Tuning an antibody against a Rhodobacterales isomerase

The target is N-(5'-phosphoribosyl)anthranilate isomerase from Rhodobacterales, and the sequence used here may be just one domain of it. The site spans helices and neighbouring loops, where hydrophobic side chains lie among charged and polar ones.

Target sequence: MTQTLKLLPPDLWFNQLFATKSAQRGGVVRRAVRDVERVMGRAQFEAMIKERGFQAIENGEQYIVLCNQRPVRLIR

The binder is an antibody Fv, with a heavy variable chain (VH) and a light variable chain (VL).

Starting design: VH: EVQLQESGAELVRPGTSVKMSCKAAGYTFTDYRIGWVKQRPGHGLEWIGDIGTYFGFKNYNEKFKGKATLTADTSSSTAYMQLSSLTSEDSALYYCARGLGDGPRVYDYWGQGTLVTVSA VL: DIVMTQSPASLSASVGETVTITCRASENIFKQLTWYQQKQGKSPQLLVYNANKLAEGVPSRFSGSGSGTQFSLKINSLQPEDFGSYYCQHNVGNLVTFGTGTKLEIK

Computed backbone of the complex, before any changes:
């Protein structure tokens, strides 16, 4: 357990979600809605997703972020 | 009336840096991203990257990582691009362009371009 | 990286003719393709987005088509003001790539 571990500022927390090579190649990132609400709130998170040029779906208790702008078709 | 006014032409020496500006008018600056495009004679258009103007998120063409640095100042509605370690390959016309902030990267208004000449 | 190849690289045509410019993507880009016109000495201007949607103020003699990897820009009844260069652009993911360009010269 590190003595220097601090809660990330919302901006840094948000950016770290997409630091993986999968996300940088247009993959998928998932996060609990509860974590988003605790760290930054829904409105700010959704605004930041939009500016990043991503797409997101809220499904149950998760955000599913598509790190791309590819067409989405729901299979229902 | 949407306008993007770019800074004036630059004559610079190799190994130096240059910073150009793109001042937006006629719309809400923070609702749109600003993209940057290089054009050399005979090479067409080359995308450098873009920047979101509310939060400052940046995307770079891998070719320009380390070469270009994008910033934006919301208080002056101005986007900036700095080019570092200039070589003759950096001599070009550089456009800024406005793109939808929450949609596909479609550039609907363009600046007039900033001419950069790198001369030994 | 997605490579965007335009053909022809240059084209001469007379006023009143119909011309077609093509753009090929090395990978599926769906309908995420944009066309720009650049007149000599001017900035690029948006013509078509989402493969087939005309931008505001663009004359109806311009039309875009295609999906996947093959796209076309058609100019019916070519006018003198249509002279210049044409570029396609994709925007898949967070990246943008322009096509190689097509120079349209009026005979």
């Amino acid at each position: 357990m590190t003595q220097t571990l601090k809660l990330l500022p919302p901006d840094l927390w948000f950016n770290q979600l997409f630091a993986t090579k999968s996300a940088q190649r247009g993959g998928v990132v998932r996060r609990a809605v509860r974590d988003v609400e605790r760290v930054m709130g829904r409105a700010q998170f959704e605004a930041m997703i939009k500016e990043r040029g991503f797409q997101a779906i809220e499904n149950g208790e998760q955000y599913i972020v598509l790190c791309n702008q590819r067409p989405v078709r729901l299979i229902r | 009336e949407v306008q993007l006014q770019e800074s004036g032409a630059e004559l610079v020496r190799p190994g130096t840096s240059v910073k150009m500006s793109c001042k937006a008018a006629g719309y809400t600056f923070t609702d749109y991203r600003i993209g940057w495009v290089k054009q050399r004679p005979g090479h067409g258009l080359e995308w450098i990257g873009d920047i979101g103007t509310y939060f400052g998120f940046k995307n770079y063409n891998e070719k320009f990582k380390g070469k270009a640095t994008l910033t934006a100042d919301t208080s002056s509605s101005t986007a900036y691009m700095q080019l570092s370690s200039l070589t003759s390959e950096d001599s070009a016309l550089y456009y800024c362009a406005r793109g939808l902030g929450d949609g596909p990267r479609v550039y609907d208004y363009w600046g007039q371009g900033t001419l950069v000449t790198v001369s030994a | 990286d997605i490579v965007m190849t335009q053909s022809p690289a240059s084209l001469s045509a007379s006023v009143g003719e119909t011309v077609t410019i093509t753009c090929r993507a090395s990978e599926n880009i769906f309908k995420q393709l944009t066309w720009y016109q650049q007149k000599q000495g001017k900035s690029p201007q948006l013509l078509v987005y989402n493969a087939n949607k005309l931008a505001e103020g663009v004359p109806s003699r311009f039309s875009g088509s295609g999906s996947g990897t093959q796209f076309s820009l058609k100019i019916n009844s070519l006018q003198p003001e249509d002279f210049g260069s044409y570029y396609c652009q994709h925007n898949v993911g967070n990246l943008v790539t322009f096509g190689t360009g097509t120079k349209l010269e009026i005979k």

All structures and binding effects here are computed rather than measured, so they may be mistaken. Residues are numbered sequentially along each chain, not by an antibody scheme. Binder residues carry a VH or VL label, and the parent is the best design so far, on which each trial is built.

At the start, much of the interface centres on the target's Glu51. VH Arg33 hydrogen bonds to its backbone, and VH Tyr54, VH Phe55 and VH Gly56 make backbone hydrogen bonds with it. VH Phe55 and VH Phe57 rest on the surrounding helical surface, while the light chain meets the target's loops at Phe54, Gln69 and Arg70.

What happens with VH Asp102 to Gly in CDR-H3, together with VL Gly93 to Glu in CDR-L3?

Result: predicted affinity is about the same, and the parent stays. VH Asp102 lay against the target's Lys50, which glycine only grazes. VL Glu93 adds a salt bridge to the target's Arg70, where glycine offered little beyond a brush with Asn68. Elsewhere, VH Phe55 gains the target's Gln44 and VL Asn94 loses its Phe54 contact. Gains and losses may cancel, but the swaps are not tested apart.

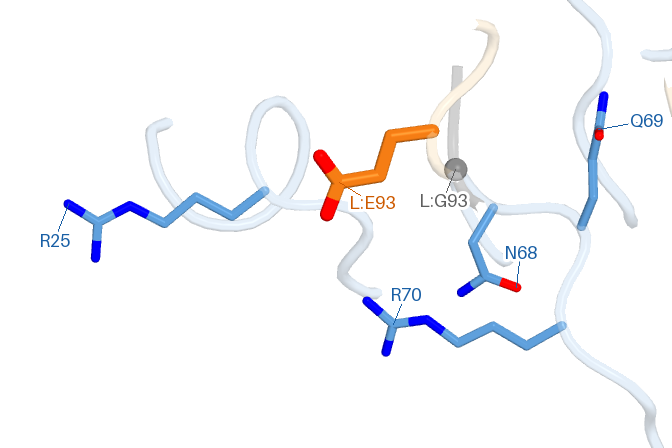
VL Gly93 to Glu near Arg25, Asn68, Gln69 and Arg70, with the old residue in gray, the new one in orange and the target's residues in blue. The close-ups each come from a single predicted structure, whose polar contacts are dashed; the text follows the consensus of the predictions, so the two can differ.

How does VL Phe30 to Trp, in CDR-L1, affect binding?

Result: the variant is predicted to bind about as well as the parent, and is not kept. Either ring lies against the target's Arg70. Aromatic faces pair well with arginine, and the smaller ring seems to supply that already.

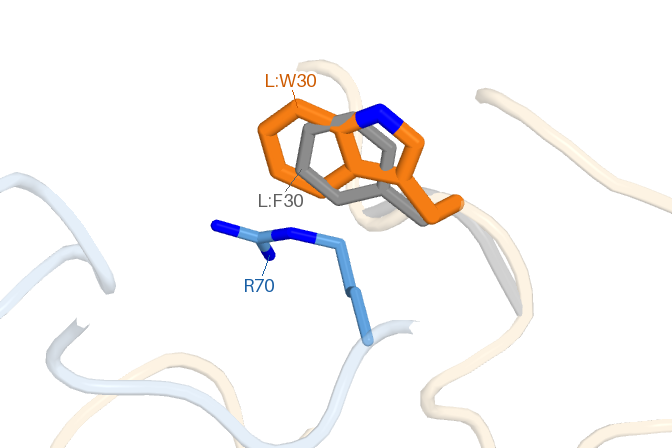
VL Phe30 to Trp beside the target's Arg70, with the old binder laid onto the new pose.

What about VH Phe55 to Arg, in CDR-H2?

Result: this swap is expected to hurt badly, so it is dropped. Phenylalanine covers the target's Ala47, Met48 and Glu51, whereas the arginine variant cannot be placed reliably. A positive charge might look attractive beside a glutamate, but alanine and methionine make a greasy surface that probably suits it poorly.

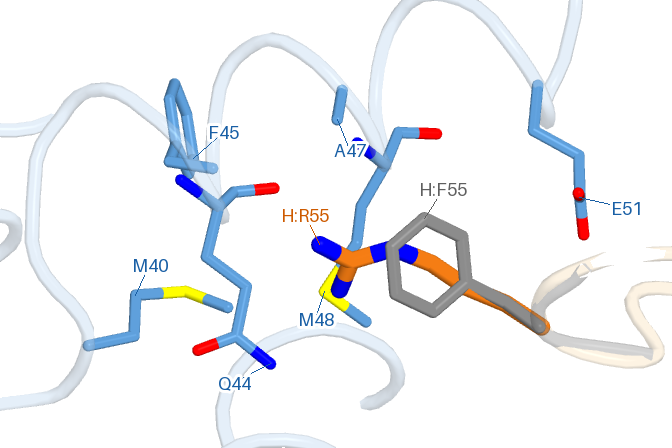
VH Phe55 to Arg, overlaid on the parent's pose, near the target's Gln44, Ala47, Met48 and Glu51.

Next door, what does VH Tyr54 to Val do?

Result: predicted affinity hardly moves, and the parent is retained. Both residues make a backbone hydrogen bond to the target's Glu51. That bond needs no aromatic ring, which may be why a much smaller side chain is tolerated.

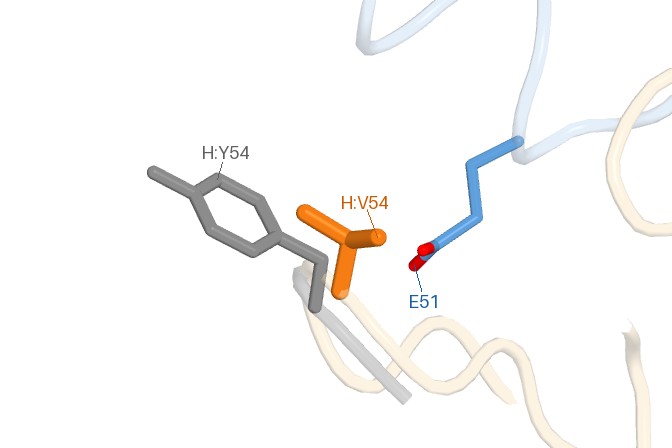
VH Tyr54 to Val beside the target's Glu51.

What if VH Gly52 to Glu in CDR-H2 is paired with VH Gly101 to Phe in CDR-H3?

Result: the pair is predicted to bind far worse and is discarded. Both glycines sit just within reach of the target's Glu51, and VH Gly101 also skims Lys50. The variant has no dependable pose. Crowding or charge repulsion could be responsible, though this trial alone cannot say which swap matters.

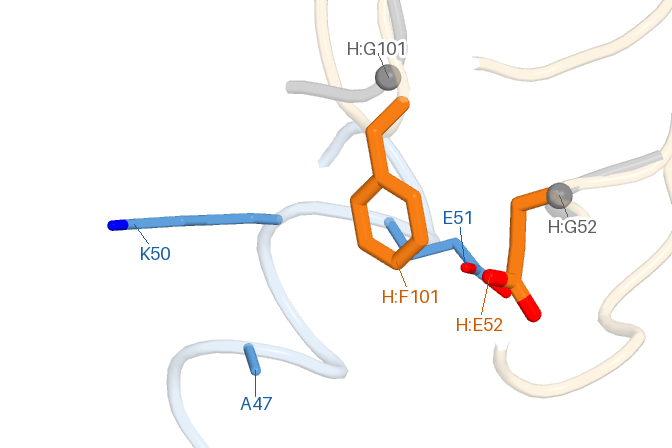
VH Gly52 to Glu and VH Gly101 to Phe, overlaid on the parent's pose, near the target's Ala47, Lys50 and Glu51.

How do VH Arg33 to Phe in CDR-H1 and VH Phe57 to Thr in CDR-H2 fare together?

Result: predicted affinity is much lower, and neither is kept. Phenylalanine cannot reproduce the hydrogen bond from VH Arg33 to the target's Glu51 backbone. Threonine offers far less surface than VH Phe57, which spreads across the target's Phe14, Met48, Glu51 and Arg52. Either loss could matter, and the modelled complex is too uncertain to show what replaces them.

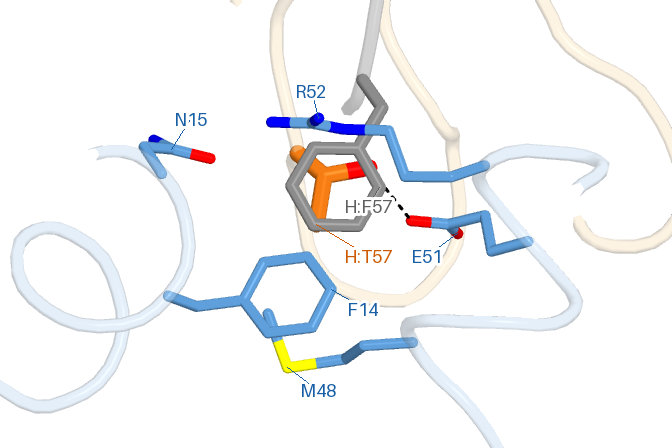
VH Phe57 to Thr among the target's Phe14, Asn15, Met48, Glu51 and Arg52.

What comes of VH Thr53 to Leu, in CDR-H2?

Result: the swap is expected to hurt, and threonine stays. It makes only glancing contact with the target's Glu51, and the leucine variant has no trustworthy placement, so contacts do not explain the drop. One possibility is that threonine helps shape the loop.

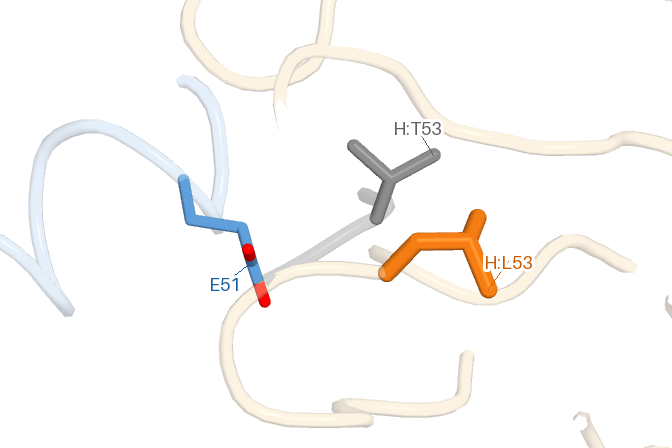
VH Thr53 to Leu near the target's Glu51.

What does VH Gly52 to Glu do by itself?

Result: the design is predicted to bind far worse and is set aside. Again no reliable pose emerges. Replacing glycine adds both bulk and negative charge near the target's acidic Glu51, and either could be the trouble. This swap is enough to account for the earlier paired loss, leaving the effect of VH Gly101 to Phe unknown.

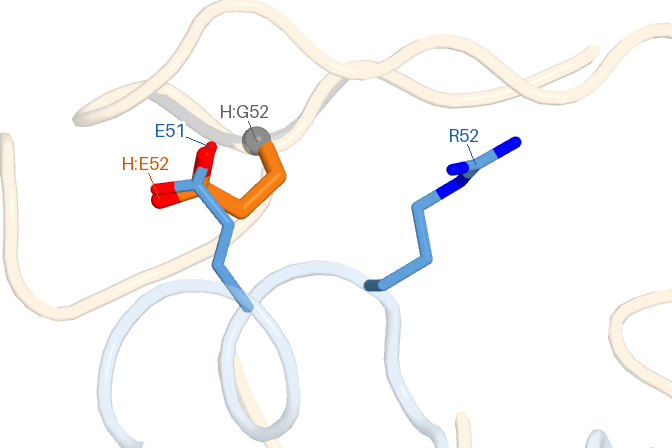
VH Gly52 to Glu, overlaid on the parent's pose, near the target's Glu51 and Arg52.

How does VH Phe55 to Asn compare with the parent?

Result: predicted affinity is far lower, so phenylalanine remains. Asparagine is small and polar, an unlikely substitute for a ring lying over the target's Ala47 and Met48, and the variant's position on the target is unresolved. Since a neutral residue also fares badly, the earlier arginine result probably reflects more than charge.

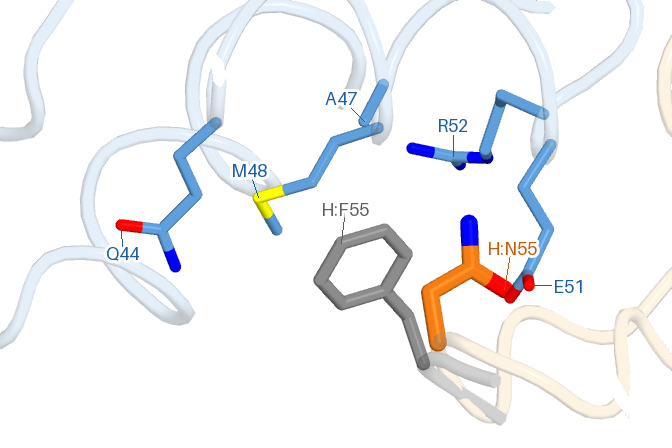
VH Phe55 to Asn, overlaid on the parent's pose, near the target's Gln44, Ala47, Met48 and Glu51.

What happens with VL Gln32 to Glu, in CDR-L1?

Result: this design is predicted to bind better and becomes the parent. Glutamine hydrogen bonded to the backbone of the target's Gln69, while glutamate forms a salt bridge with neighbouring Arg70. The two side chains are almost the same shape, so charge is the likely source of the gain. VL Val92 also picks up the target's Arg25, and VH Phe57 lets go of the target's Arg52.

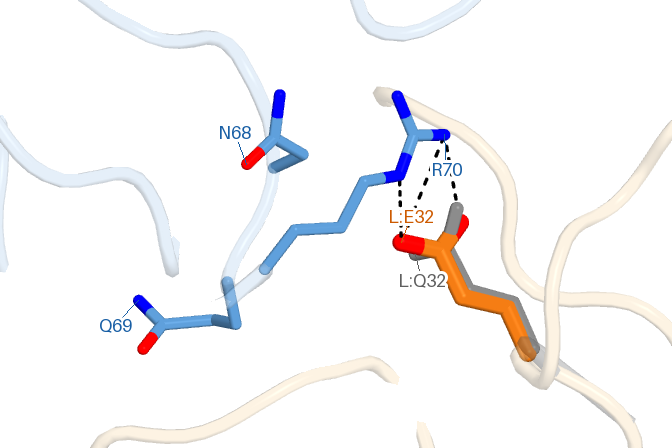
VL Gln32 to Glu near the target's Asn68, Gln69 and Arg70, with the old binder laid onto the new pose.

And VL Asn94 to Asp, in CDR-L3?

Result: the swap is expected to help, and it is carried forward. Aspartate keeps asparagine's contact with the target's Phe54 and adds a salt bridge to Arg52, apparently supplying a complementary charge without disturbing the fit. The gain comes even though VH Arg105 now sits close to that same positively charged target residue.

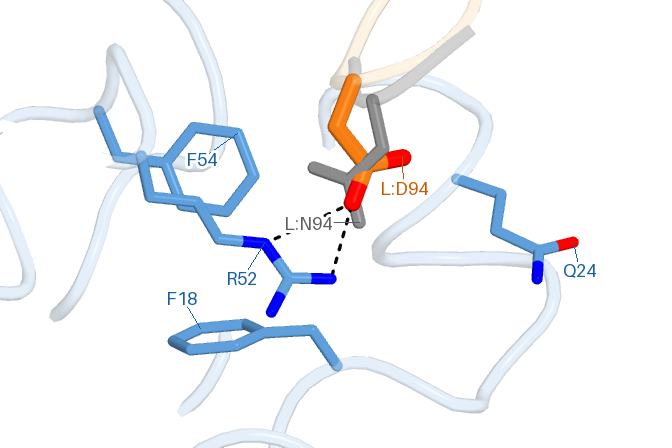
VL Asn94 to Asp among the target's Phe18, Gln24, Arg52 and Phe54.

What is the effect of VH Arg33 to His?

Result: the variant is predicted to bind much worse and is not taken up. Arginine reaches the backbone of the target's Glu51, but with histidine no convincing pose is found. Histidine is shorter and mostly uncharged, which suggests that arginine's reach or charge matters. That also fits the earlier paired trial that put phenylalanine here.

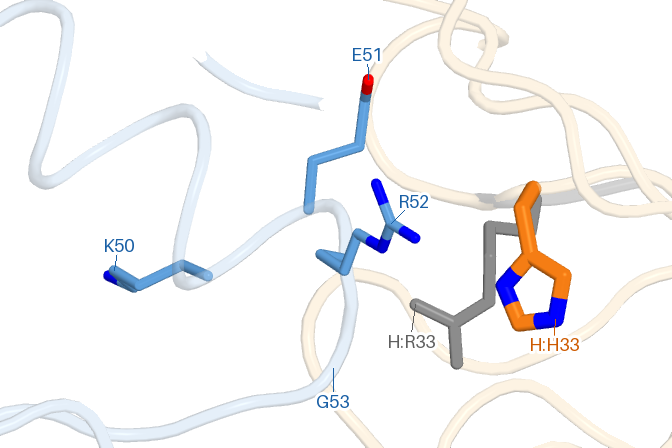
VH Arg33 to His, overlaid on the parent's pose, near the target's Lys50, Glu51, Arg52 and Gly53.

Where does VH Phe57 to Met lead?

Result: predicted affinity is higher, making this the new parent. By now the phenylalanine lies against the target's Asp11, Phe14, Asn15 and Met48, and methionine keeps all but Phe14. The contacts alone do not explain the improvement. A flexible hydrophobic chain may simply settle here more easily than a rigid ring.

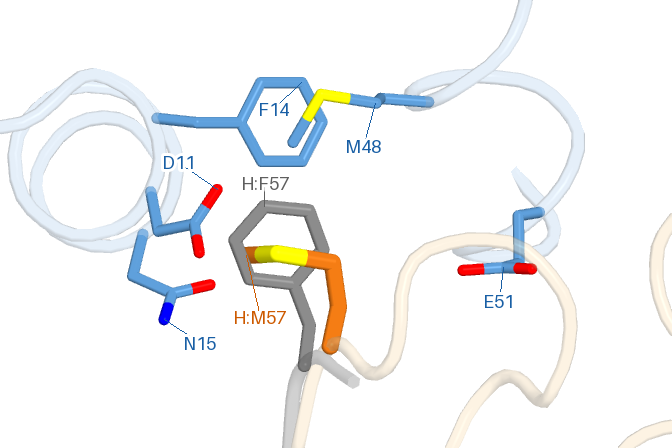
VH Phe57 to Met among the target's Asp11, Phe14, Asn15 and Met48.

What if VH Phe55 to Leu comes with VH Arg105 to Lys in CDR-H3?

Result: together they are expected to hurt, and the parent stands. Leucine preserves contact with the target's Ala47, Met48 and Glu51, including the backbone hydrogen bond, but misses Gln44. Lysine loses arginine's hydrogen bond to the target's Arg52 backbone. Nearby, VH Gly56 and VH Met57 gain backbone hydrogen bonds to the target's Glu51, and the methionine trades the target's Asp11 for Phe14. These additions apparently do not compensate, and either swap could carry the cost.

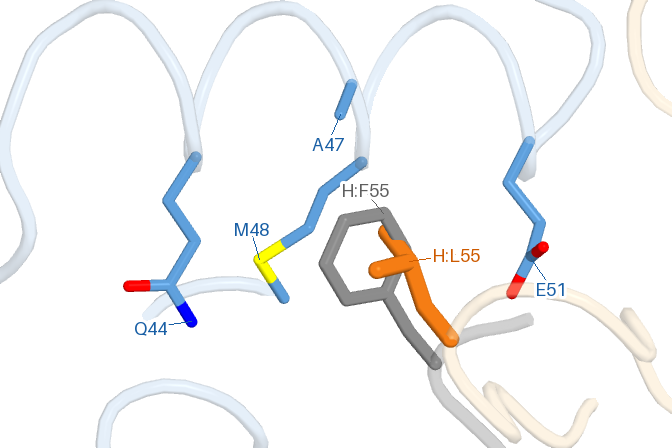
VH Phe55 to Leu against the target's Gln44, Ala47, Met48 and Glu51.

How about VH Phe55 to Lys?

Result: predicted affinity is much lower, and the swap is rejected. Lysine still lies along the target's Ala47, Met48 and Glu51 and keeps the backbone hydrogen bond. However, the Gln44 contact disappears, the binder shifts, and VH Met57 leaves the target's Asp11. Taken together, the variants at this position suggest that the patch prefers a broad, uncharged ring.

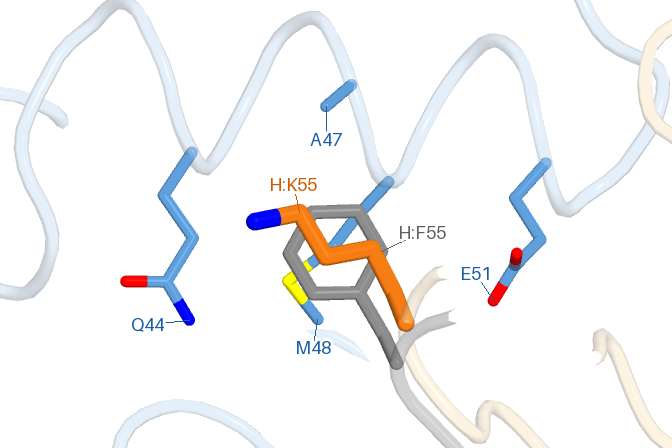
VH Phe55 to Lys against the target's Gln44, Ala47, Met48 and Glu51.

What follows from VH Asn59 to Ile in CDR-H2, combined with VH Gly103 to Phe in CDR-H3?

Result: the combination is predicted to bind better, and both swaps join the parent. The old residues scarcely reached the target. Now isoleucine rests on the target's Arg52 and phenylalanine on its Gln69. VH Pro104 also gains the target's Gly53, while VH Asp102 loses its Lys50 contact. Filling loose parts of the interface is a plausible reason, though neither swap can be credited alone.

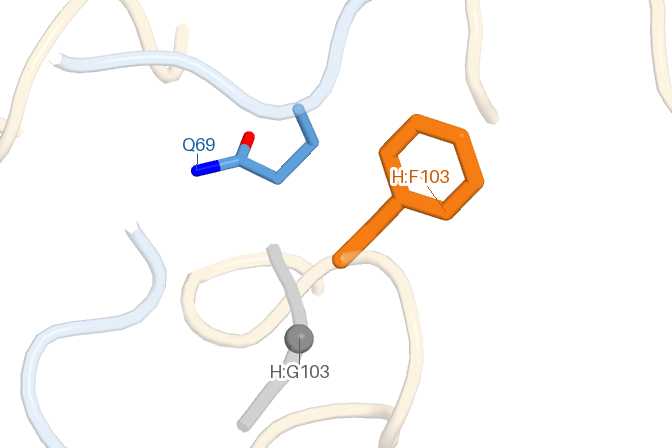
VH Gly103 to Phe beside the target's Gln69.

What do VL Phe30 to Trp and, in CDR-L3, VL Asn91 to Tyr do together?

Result: predicted affinity is essentially unchanged, so the parent stays. Tryptophan again takes phenylalanine's place against the target's Arg70, and tyrosine, like asparagine, only skims Gln69. VH Met57 regains the target's Asn15, but the larger side chains seem to find little new to hold.

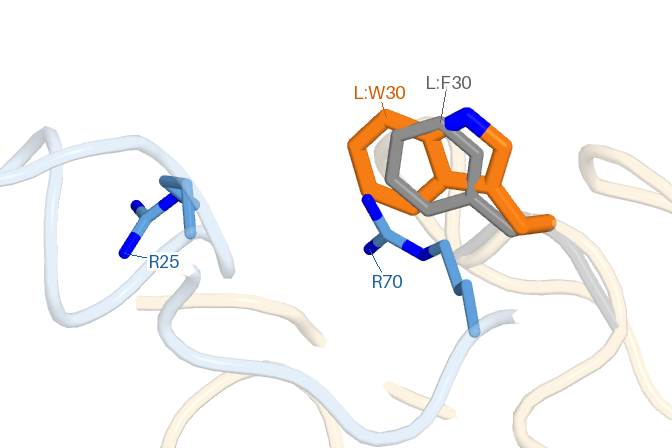
VL Phe30 to Trp near the target's Arg25 and Arg70.

The best design overall carries VH Phe57 to Met, VH Asn59 to Ile, VH Gly103 to Phe, VL Gln32 to Glu and VL Asn94 to Asp. It is predicted to bind far better than the start, and its interface is modelled with confidence.

Final design: VH: EVQLQESGAELVRPGTSVKMSCKAAGYTFTDYRIGWVKQRPGHGLEWIGDIGTYFGMKIYNEKFKGKATLTADTSSSTAYMQLSSLTSEDSALYYCARGLGDFPRVYDYWGQGTLVTVSA VL: DIVMTQSPASLSASVGETVTITCRASENIFKELTWYQQKQGKSPQLLVYNANKLAEGVPSRFSGSGSGTQFSLKINSLQPEDFGSYYCQHNVGDLVTFGTGTKLEIK

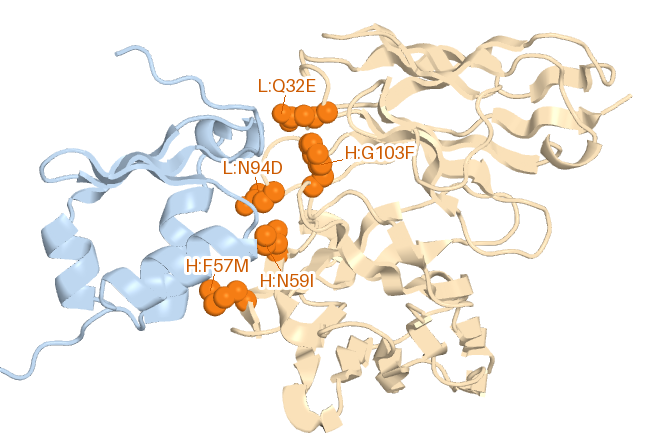
The whole final complex, with the target in pale blue, the binder in pale orange and the side chains that differ from the start as orange spheres.

So what does this target want from a binder? Around its Glu51, the predictions favor a long hydrogen bond donor at VH Arg33, backbone hydrogen bonds from CDR-H2, and an aromatic ring at VH Phe55 to cover the target's Ala47 and Met48. They also favor flexible, hydrophobic VH Met57 against the target's Asp11 and Met48 and, as a pair, VH Ile59 and VH Phe103 against its Arg52 and Gln69.

On the light chain, the predictions favor acids facing the target's arginines: VL Glu32 with Arg70, and VL Asp94 with Arg52. VL Glu27 also pairs with the target's Arg25 in the final model, though no trial tests it. A salt bridge is no guarantee, since the design containing VL Glu93 shows no net predicted gain.

There is some freedom at VH Tyr54, where valine is tolerated, and at VL Phe30, where a larger ring changes little. The swaps to avoid, by these predictions, are polar or charged residues at VH Phe55, histidine at VH Arg33, leucine at VH Thr53, and glutamate at VH Gly52, next to the target's own Glu51.